Student: The target is a WW domain-containing protein from leotiomyceta: MSYYPTSTTSVQTVGLREVCEVNGRGFWRRKGTQQWIEYDPGNLSLPPAEAQPLYLSLVQEAQGEGEPLHWALHVGCENQPGSEYQVTGDAECMVYQPANDADITNSESFLNLYQLAVVTEEQAMVVKQIADSEPPPRAPNRQSVTENCQGWTVRVIAKLVERGIVPSGKLQMARSMMQPV

The starting minibinder is: QTTKELIAEFQRLAQAIGKEPGGKALALELQRRFSEIFDNLTIEKLQAFVREVRRILEEVRRQQ

Computed backbone of the complex, before any changes:
């Protein structure tokens, strides 16, 4: 269970922002709003929310020799941890495994990052909603497997194109990068 | 050359650059520029960019 601020959480005001920490996780929000945004409390530099763009990116990671790359979507500010949306496990029955504090470029398996869009906070919530709702790949047996994490990721990207969040050319790019299952 | 073939070539080149000493940051920059091409894709832009990346890899290897 991830911990999120509650009404009893101790909050500090810093300019026009409210800031708190729960179990080592930092949160901020604009004064007068309800929704908390996670940040790395070890980084004392907190740029203004309006000045720091949020990026939706396609992340590709190594899984081993001869294996297709692992794909995930990441939403966050440049060079900072952010929300990750992915499916993991065996392609016969993959599991949706999102994360809130994914530090992508410092992972040993990290290979590639392709920016898909600059997103607003509202659009970032739509990314989460679509990823949360997209069924993970599964098949009745190994011989029937037709999709893996890459296919799931492309399905999410396609829905984000339908919503006007991701340019259609980025879907073309992602589809052209897909590896055989 | 088709768009799909050019994309595959870019991926190969960027991977090769990233394996060179000090090449990870350069590969990330090239991936950012690559993704920007798809904001308004033409085959000519993609061809020109892939040619540039080939030259960059040759230069990086020459310095080794």
């Amino acid at each position: 269970m991830s911990y999120y601020p509650t009404s009893t959480t101790s909050v500090q005001t810093v300019g026009l922002r409210e800031v708190c920490e729960v179990n080592g996780r930092g949160f901020w929000r604009r004064k007068g709003t309800q929704q908390w945004i996670e940040y790395d409390p070890g980084n004392l530099s907190l740029p203004p929310a309006e000045a720091q763009p949020l990026y939706l990116s396609l992340v590709q990671e190594a899984q081993g020799e001869g294996e297709p790359l692992h794909w995930a979507l990441h939403v966050g500010c440049e060079n900072q941890p952010g929300s990750e949306y992915q499916v993991t496990g065996d392609a016969e029955c993959m599991v949706y495994q999102p994360a809130n504090d994914a530090d992508i470029t410092n992972s040993e398996s990290f290979l590639n990052l392709y920016q898909l869009a600059v997103v607003t906070e509202e659009q970032a919530m739509v990314v989460k909603q679509i990823a949360d709702s997209e069924p993970p790949p599964r098949a009745p047996n190994r011989q029937s497997v037709t999709e893996n994490c890459q296919g799931w990721t492309v399905r999410v990207i396609a829905k984000l194109v339908e919503r006007g969040i991701v340019p259609s050319g980025k879907l073309q790019m992602a589809r052209s990068m897909m590896q055989p299952v | 050359q088709t768009t799909k073939e050019l994309i595959a070539e870019f991926q190969r080149l960027a991977q090769a650059i990233g394996k060179e000493p000090g090449g990870k940051a350069l590969a990330l920059e090239l991936q950012r520029r690559f993704s920007e091409i798809f904001d308004n894709l033409t085959i000519e832009k993609l061809q020109a960019f892939v040619r540039e990346v080939r030259r960059i890899l040759e230069e990086v290897r020459r310095q080794q």

Tutor: All structures and binding outcomes here are computed predictions, not measurements.

Student: What do Leu28 to Phe and Arg32 to Val do in the binder's second helix?

Tutor: Leu28 rests on target Phe110, and Arg32 grazes target Gln115. Predicted binding is reduced, so the start remains the running best. Phe28 adds target Leu113 and Val32 meets Gln115, but binder Ser35 loses its hydrogen bond to target Lys170, which may outweigh the added packing.

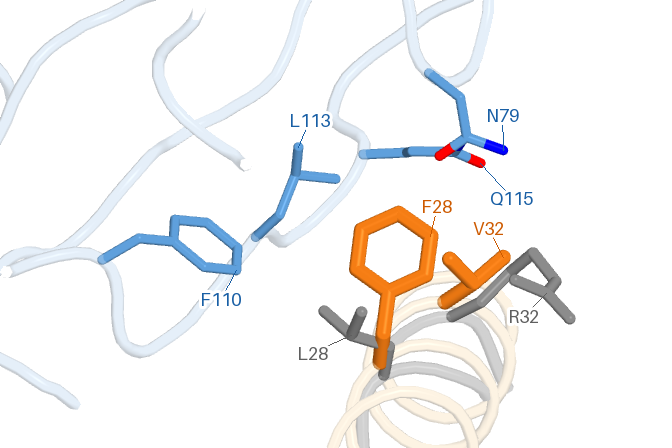
Leu28 to Phe and Arg32 to Val near target Phe110 and Gln115, with old side chains gray, new ones orange and target residues blue. These views use one predicted model apiece and draw its polar contacts as dashes; some don't hold up in repeat predictions, and the text doesn't count them.

Student: And Phe10 to Ile, in the first helix, with Asp39 to Ser?

Tutor: Phe10 touches target Tyr114, while Asp39 forms a salt bridge with target Lys170. Predicted affinity is far lower. No reliable pose emerges, and either lost side chain could be responsible.

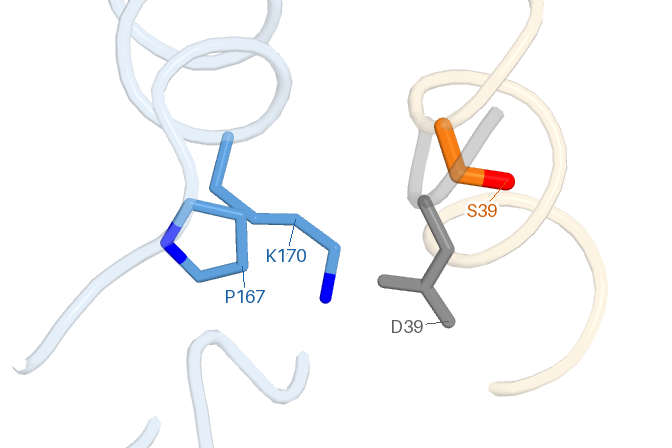
Asp39 to Ser near target Pro167 and Lys170.

Student: What about Thr3 to Leu, Gln15 to Asn and Gln31 to Asn?

Tutor: Thr3 brushes target Gln172, Gln15 has no steady partner, and Gln31 engages target Asn112, Leu113 and Tyr114. The modelled interaction gets stronger, and all three carry forward. Leu3 settles against Gln172, Asn31 keeps only Tyr114, and binder Gln11 hydrogen-bonds to that tyrosine. Leucine's larger nonpolar surface may help, though no substitution is isolated.

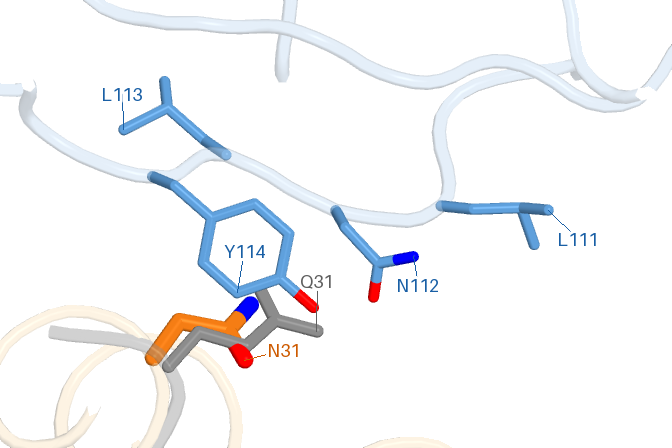
Gln31 to Asn beside target Asn112, Leu113 and Tyr114.

Student: Leu3 to Ala with Phe38 to Val?

Tutor: Leu3 contacts target Gln172, and Phe38, in the second helix, covers target Lys170 and Met173. Predicted binding is greatly reduced. Ala3 loses its partner and Val38 reaches only Lys170, suggesting that the shorter side chains leave this target helix poorly covered.

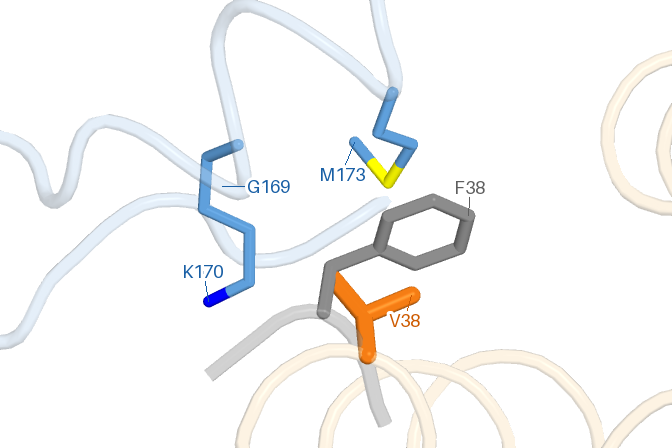
Phe38 to Val near target Lys170 and Met173.

Student: How do Lys24 to Trp and Leu41 to Tyr fare?

Tutor: Lys24 hydrogen-bonds to target Thr105's backbone and touches target Phe110; Leu41, in a loop, skims target Gln172. The pair gives much lower predicted affinity. Tyr41 leans on Gln172, but Trp24 finds no steady contact, plausibly costing an anchor.

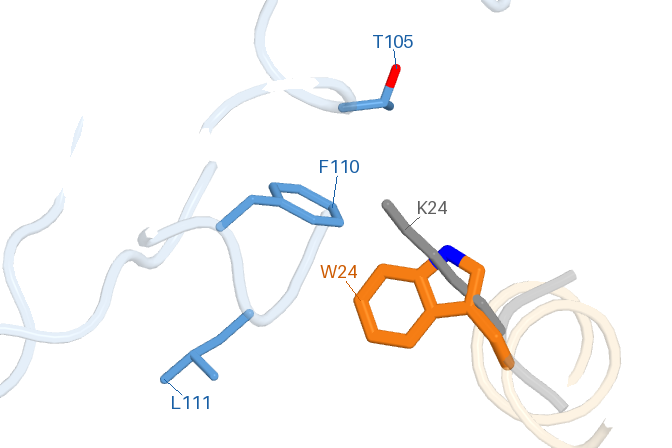
Lys24 to Trp near target Thr105 and Phe110.

Student: Asn15 to Leu and Leu28 to Met?

Tutor: Asn15 grazes target Asn112, and Leu28 sits against target Phe110. The modelled interaction gets weaker. Leu15 brushes target Leu111 and Met28 retains Phe110, but binder Lys24 loses both its contacts, so the cost may be indirect.

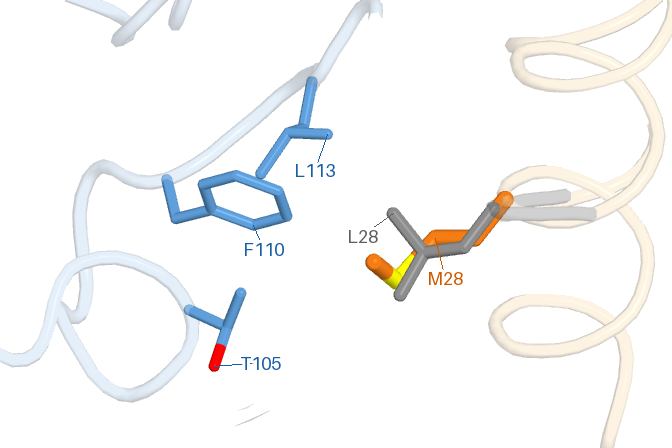
Leu28 to Met beside target Phe110.

Student: What follows from Leu3 to Ile and Phe10 to Tyr?

Tutor: Leu3 lies against target Gln172, while Phe10 now only skims target Tyr114. Predicted affinity is higher, making this the running best. Neither new residue makes firm contact, so their own contacts don't explain it. Elsewhere, binder Asn31 gains a hydrogen bond to target Asn112, though other bonds disappear.

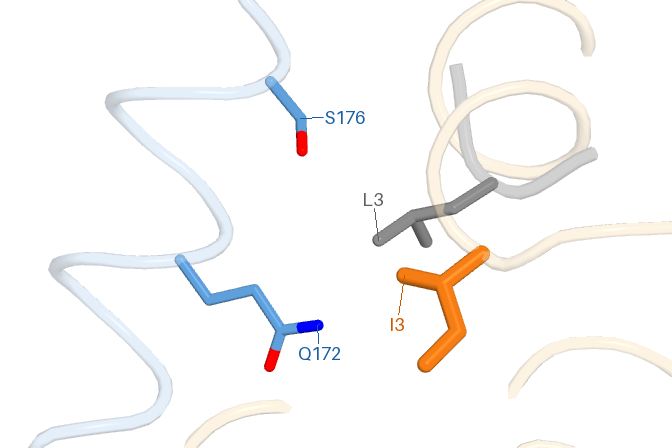
Leu3 to Ile near target Gln172 and Ser176.

Student: Phe38 to Ile with Asp39 to Glu?

Tutor: Phe38 covers target Gly169, Lys170 and Met173, and Asp39 pairs with that lysine. Predicted binding is sharply reduced. Both replacements keep those partners, but the binder shifts and its Ser35 loses a hydrogen bond to target Gln115's backbone. Shape or reach apparently matters even when the chemistry is similar.

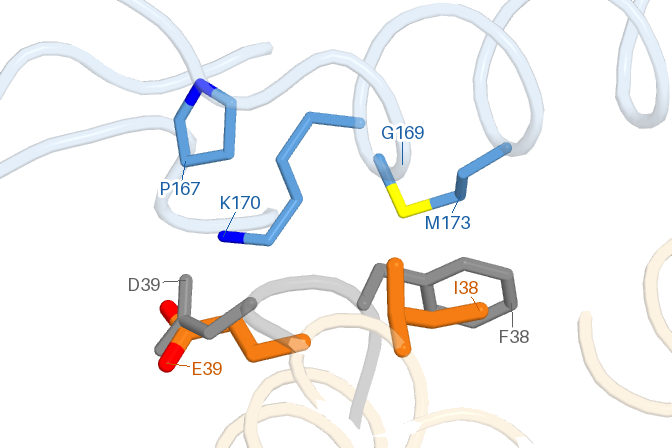
Phe38 to Ile and Asp39 to Glu beside target Lys170 and Met173.

Student: And Leu28 to Val, Phe34 to Val and Ser35 to Asp?

Tutor: Leu28 meets target Phe110, Phe34 spans target Tyr114 and Met173, and Ser35 hydrogen-bonds to target Gln115 and Lys170. This round's modelled interaction is far weaker, with no dependable pose. Shrinking two hydrophobic residues and placing a charge near a backbone could both hurt.

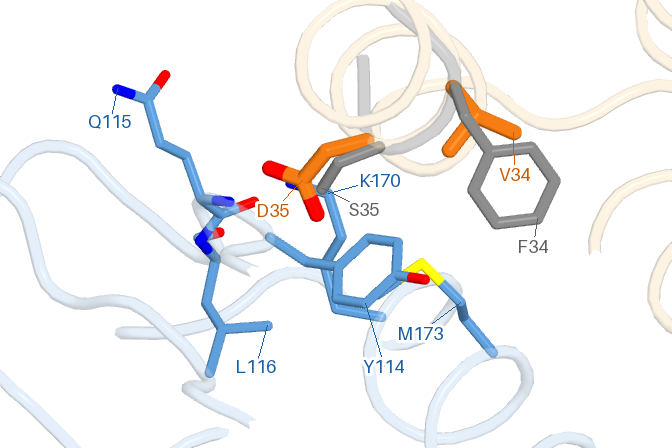
Ser35 to Asp and Phe34 to Val, overlaid on the earlier pose near target Tyr114, Gln115 and Met173.

Student: Ile7 to Val and Gln11 to Glu?

Tutor: From the first helix, Ile7 touches target Ser176 and Gln11 touches target Met177. Predicted binding is improved, and both substitutions are kept. Val7 reaches both target residues, Glu11 retains Met177, and binder Ser35 gains target Met173. The smaller valine may let the helices nest better.

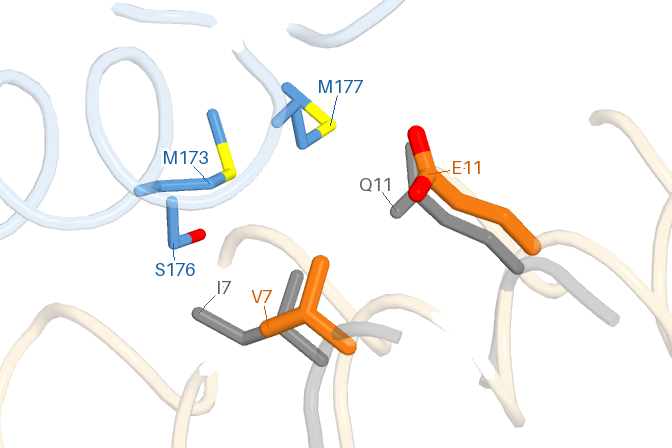
Ile7 to Val and Gln11 to Glu beside target Ser176 and Met177.

Student: What of Lys4 to Arg, Asn15 to His and Phe34 to Leu?

Tutor: Lys4 hydrogen-bonds to target Ser176's backbone, Asn15 grazes target Leu111, and Phe34 contacts target Tyr114 and Met173. Predicted binding is essentially unchanged, so the running best stays. Arg4 bonds to the backbone of target Arg175 and Met178, while His15 and Leu34 keep the old partners, probably preserving each role.

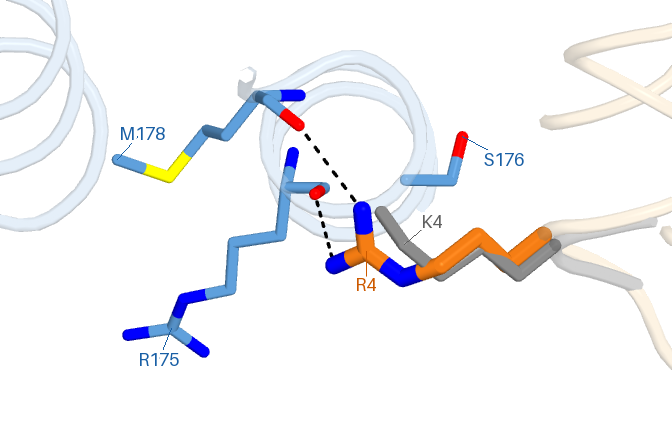
Lys4 to Arg near target Arg175, Ser176 and Met178.

Student: Glu11 to Lys, Phe38 to Glu and Leu41 to Tyr?

Tutor: Glu11 touches target Met177; Phe38 covers target Gly169, Gln172 and Met173; Leu41 skims Gln172. Predicted affinity is much lower, and the binder's placement becomes uncertain. A carboxylate on the patch that held a ring is one likely cause.

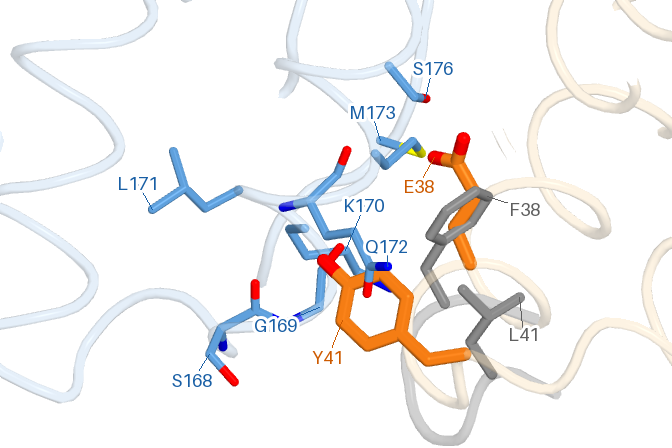
Phe38 to Glu and Leu41 to Tyr, overlaid on the earlier pose near target Gln172 and Met173.

Student: Lys4 to Ala with Asn31 to Tyr?

Tutor: Lys4 bonds to target Ser176; Asn31 bonds to target Asn112 and touches target Tyr114. The modelled interaction gets much weaker. Ala4 loses contact, and although Tyr31 spreads across target Leu111 through Tyr114, binder Lys24 loses its hydrogen bond to Leu111's backbone. The lost bonds may outweigh the new packing.

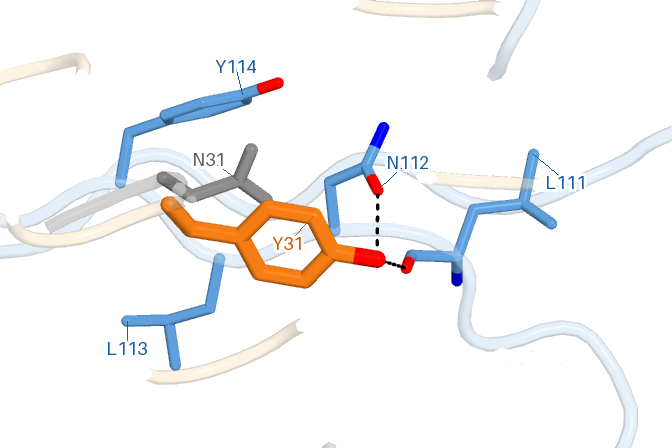
Asn31 to Tyr along target Leu111 through Tyr114.

Student: How about Ser35 to Asn and Phe38 to Trp?

Tutor: Ser35 hydrogen-bonds to target Gln115 and Lys170, and Phe38 lies over target Gly169, Gln172 and Met173. Predicted affinity is about the same, and neither substitution is kept. Asn35 preserves those bonds, while Trp38 trades Gly169 for target Ser176, suggesting that another aromatic ring serves comparably.

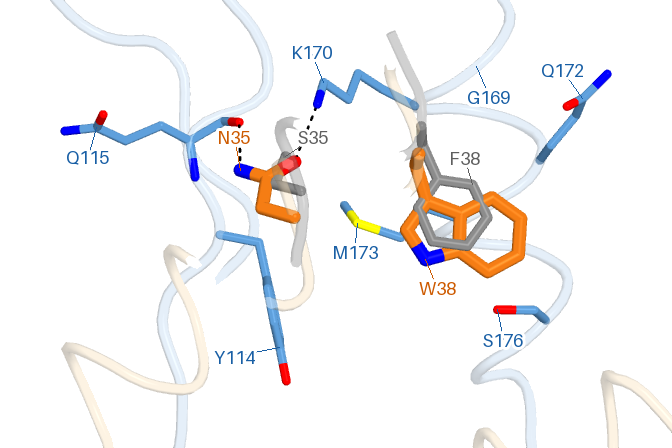
Ser35 to Asn and Phe38 to Trp near target Gln115, Lys170 and Met173.

Student: Suppose Asn31 to Tyr comes with Glu11 to Arg?

Tutor: Asn31 engages target Asn112 and Tyr114, and Glu11 rests on target Met177. Predicted affinity is far lower. Arg11 adds a hydrogen bond to target Gln60, while Tyr31 once more bonds to target Leu111 as binder Lys24 lets go. The repetition suggests tyrosine is too bulky here, though neither round isolates it.

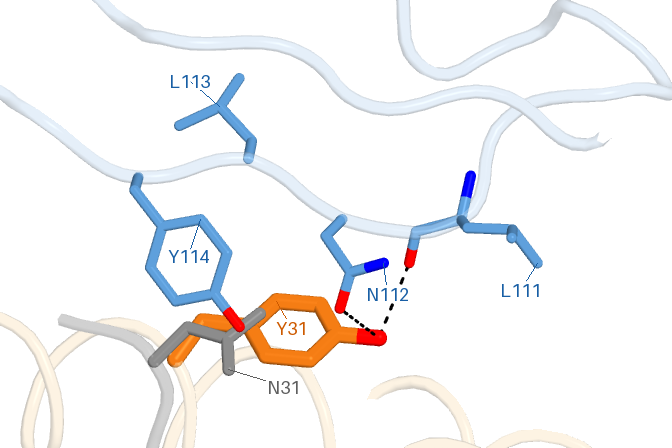
Asn31 to Tyr beside target Leu111, Asn112 and Tyr114.

Student: Glu11 to Asp, Phe34 to Ser and Phe38 to Ser?

Tutor: Glu11 meets target Met177, and both rings contact target Met173, with Phe34 also reaching target Tyr114. Predicted binding is heavily reduced, with no trustworthy pose. Two small polar serines probably cannot replace so much hydrophobic surface.

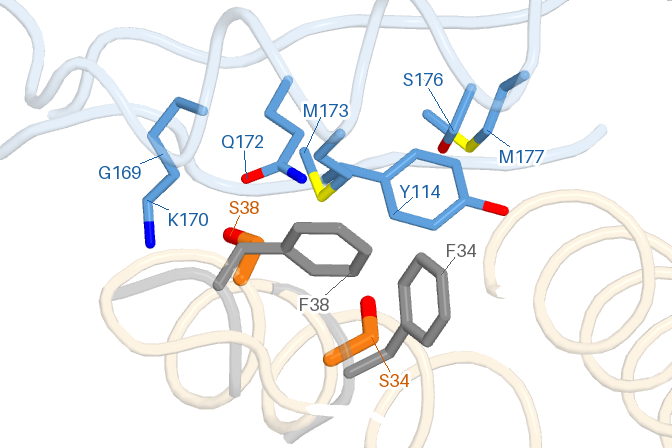
Phe34 to Ser and Phe38 to Ser, overlaid on the earlier pose near target Tyr114 and Met173.

Student: And Lys4 to Ile with Ser35 to Tyr?

Tutor: Lys4 hydrogen-bonds to target Ser176, and Ser35 to target Lys170 and Gln115's backbone. The modelled interaction gets far weaker. Ile4 only grazes Ser176, while Tyr35 bonds to Gln115's side chain but gives up serine's bonds, a loss its extra packing seemingly cannot repay.

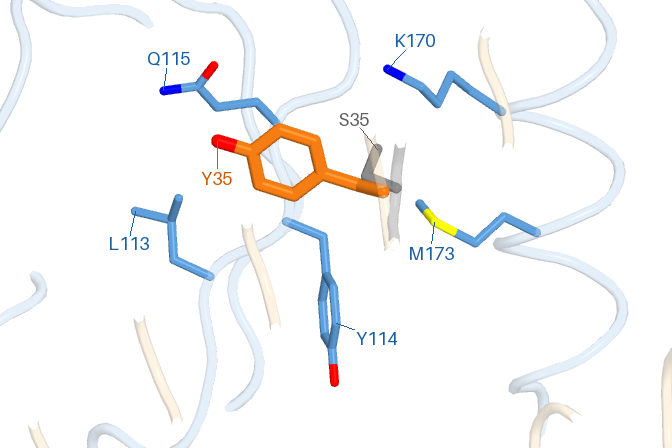
Ser35 to Tyr near target Tyr114, Gln115 and Lys170.

Student: Which design ranks best overall?

Tutor: The one carrying Ile3, Val7, Tyr10, Glu11, Asn15 and Asn31, with a confidently modelled interface and far higher predicted affinity than the start: QTIKELVAEYERLANAIGKEPGGKALALELNRRFSEIFDNLTIEKLQAFVREVRRILEEVRRQQ

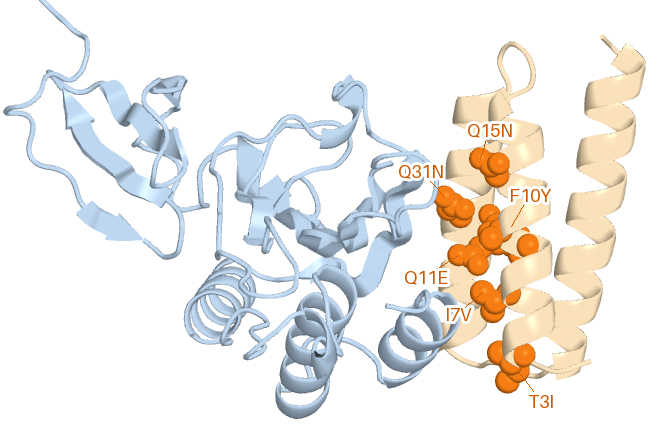
The whole final complex, with the target pale blue, the binder pale orange and side chains that differ from the start as orange spheres.

Student: So what does this target want from a binder?

Tutor: The predictions favor a hydrophobic center on the binder's second helix: Phe or Leu at 34 against target Tyr114 and Met173, Phe or Trp at 38 over Met173, and Leu28 on target Phe110. Around it they favor compact polar residues: Asn31 for target Asn112, Ser or Asn at 35 for target Gln115 and Lys170, and Asp39 for that lysine's charge.

At the edges, Lys24 and Lys or Arg at 4 reach the target's backbone, Arg32 pairs with target Glu78, and Val7 and Glu11 rest on target Met177. Although the substitutions come in groups, the predictions argue against small residues at 34 or 38, a charge at 38, bulky aromatics at 24, 31 or 35, and trading hydrogen bonds for extra packing.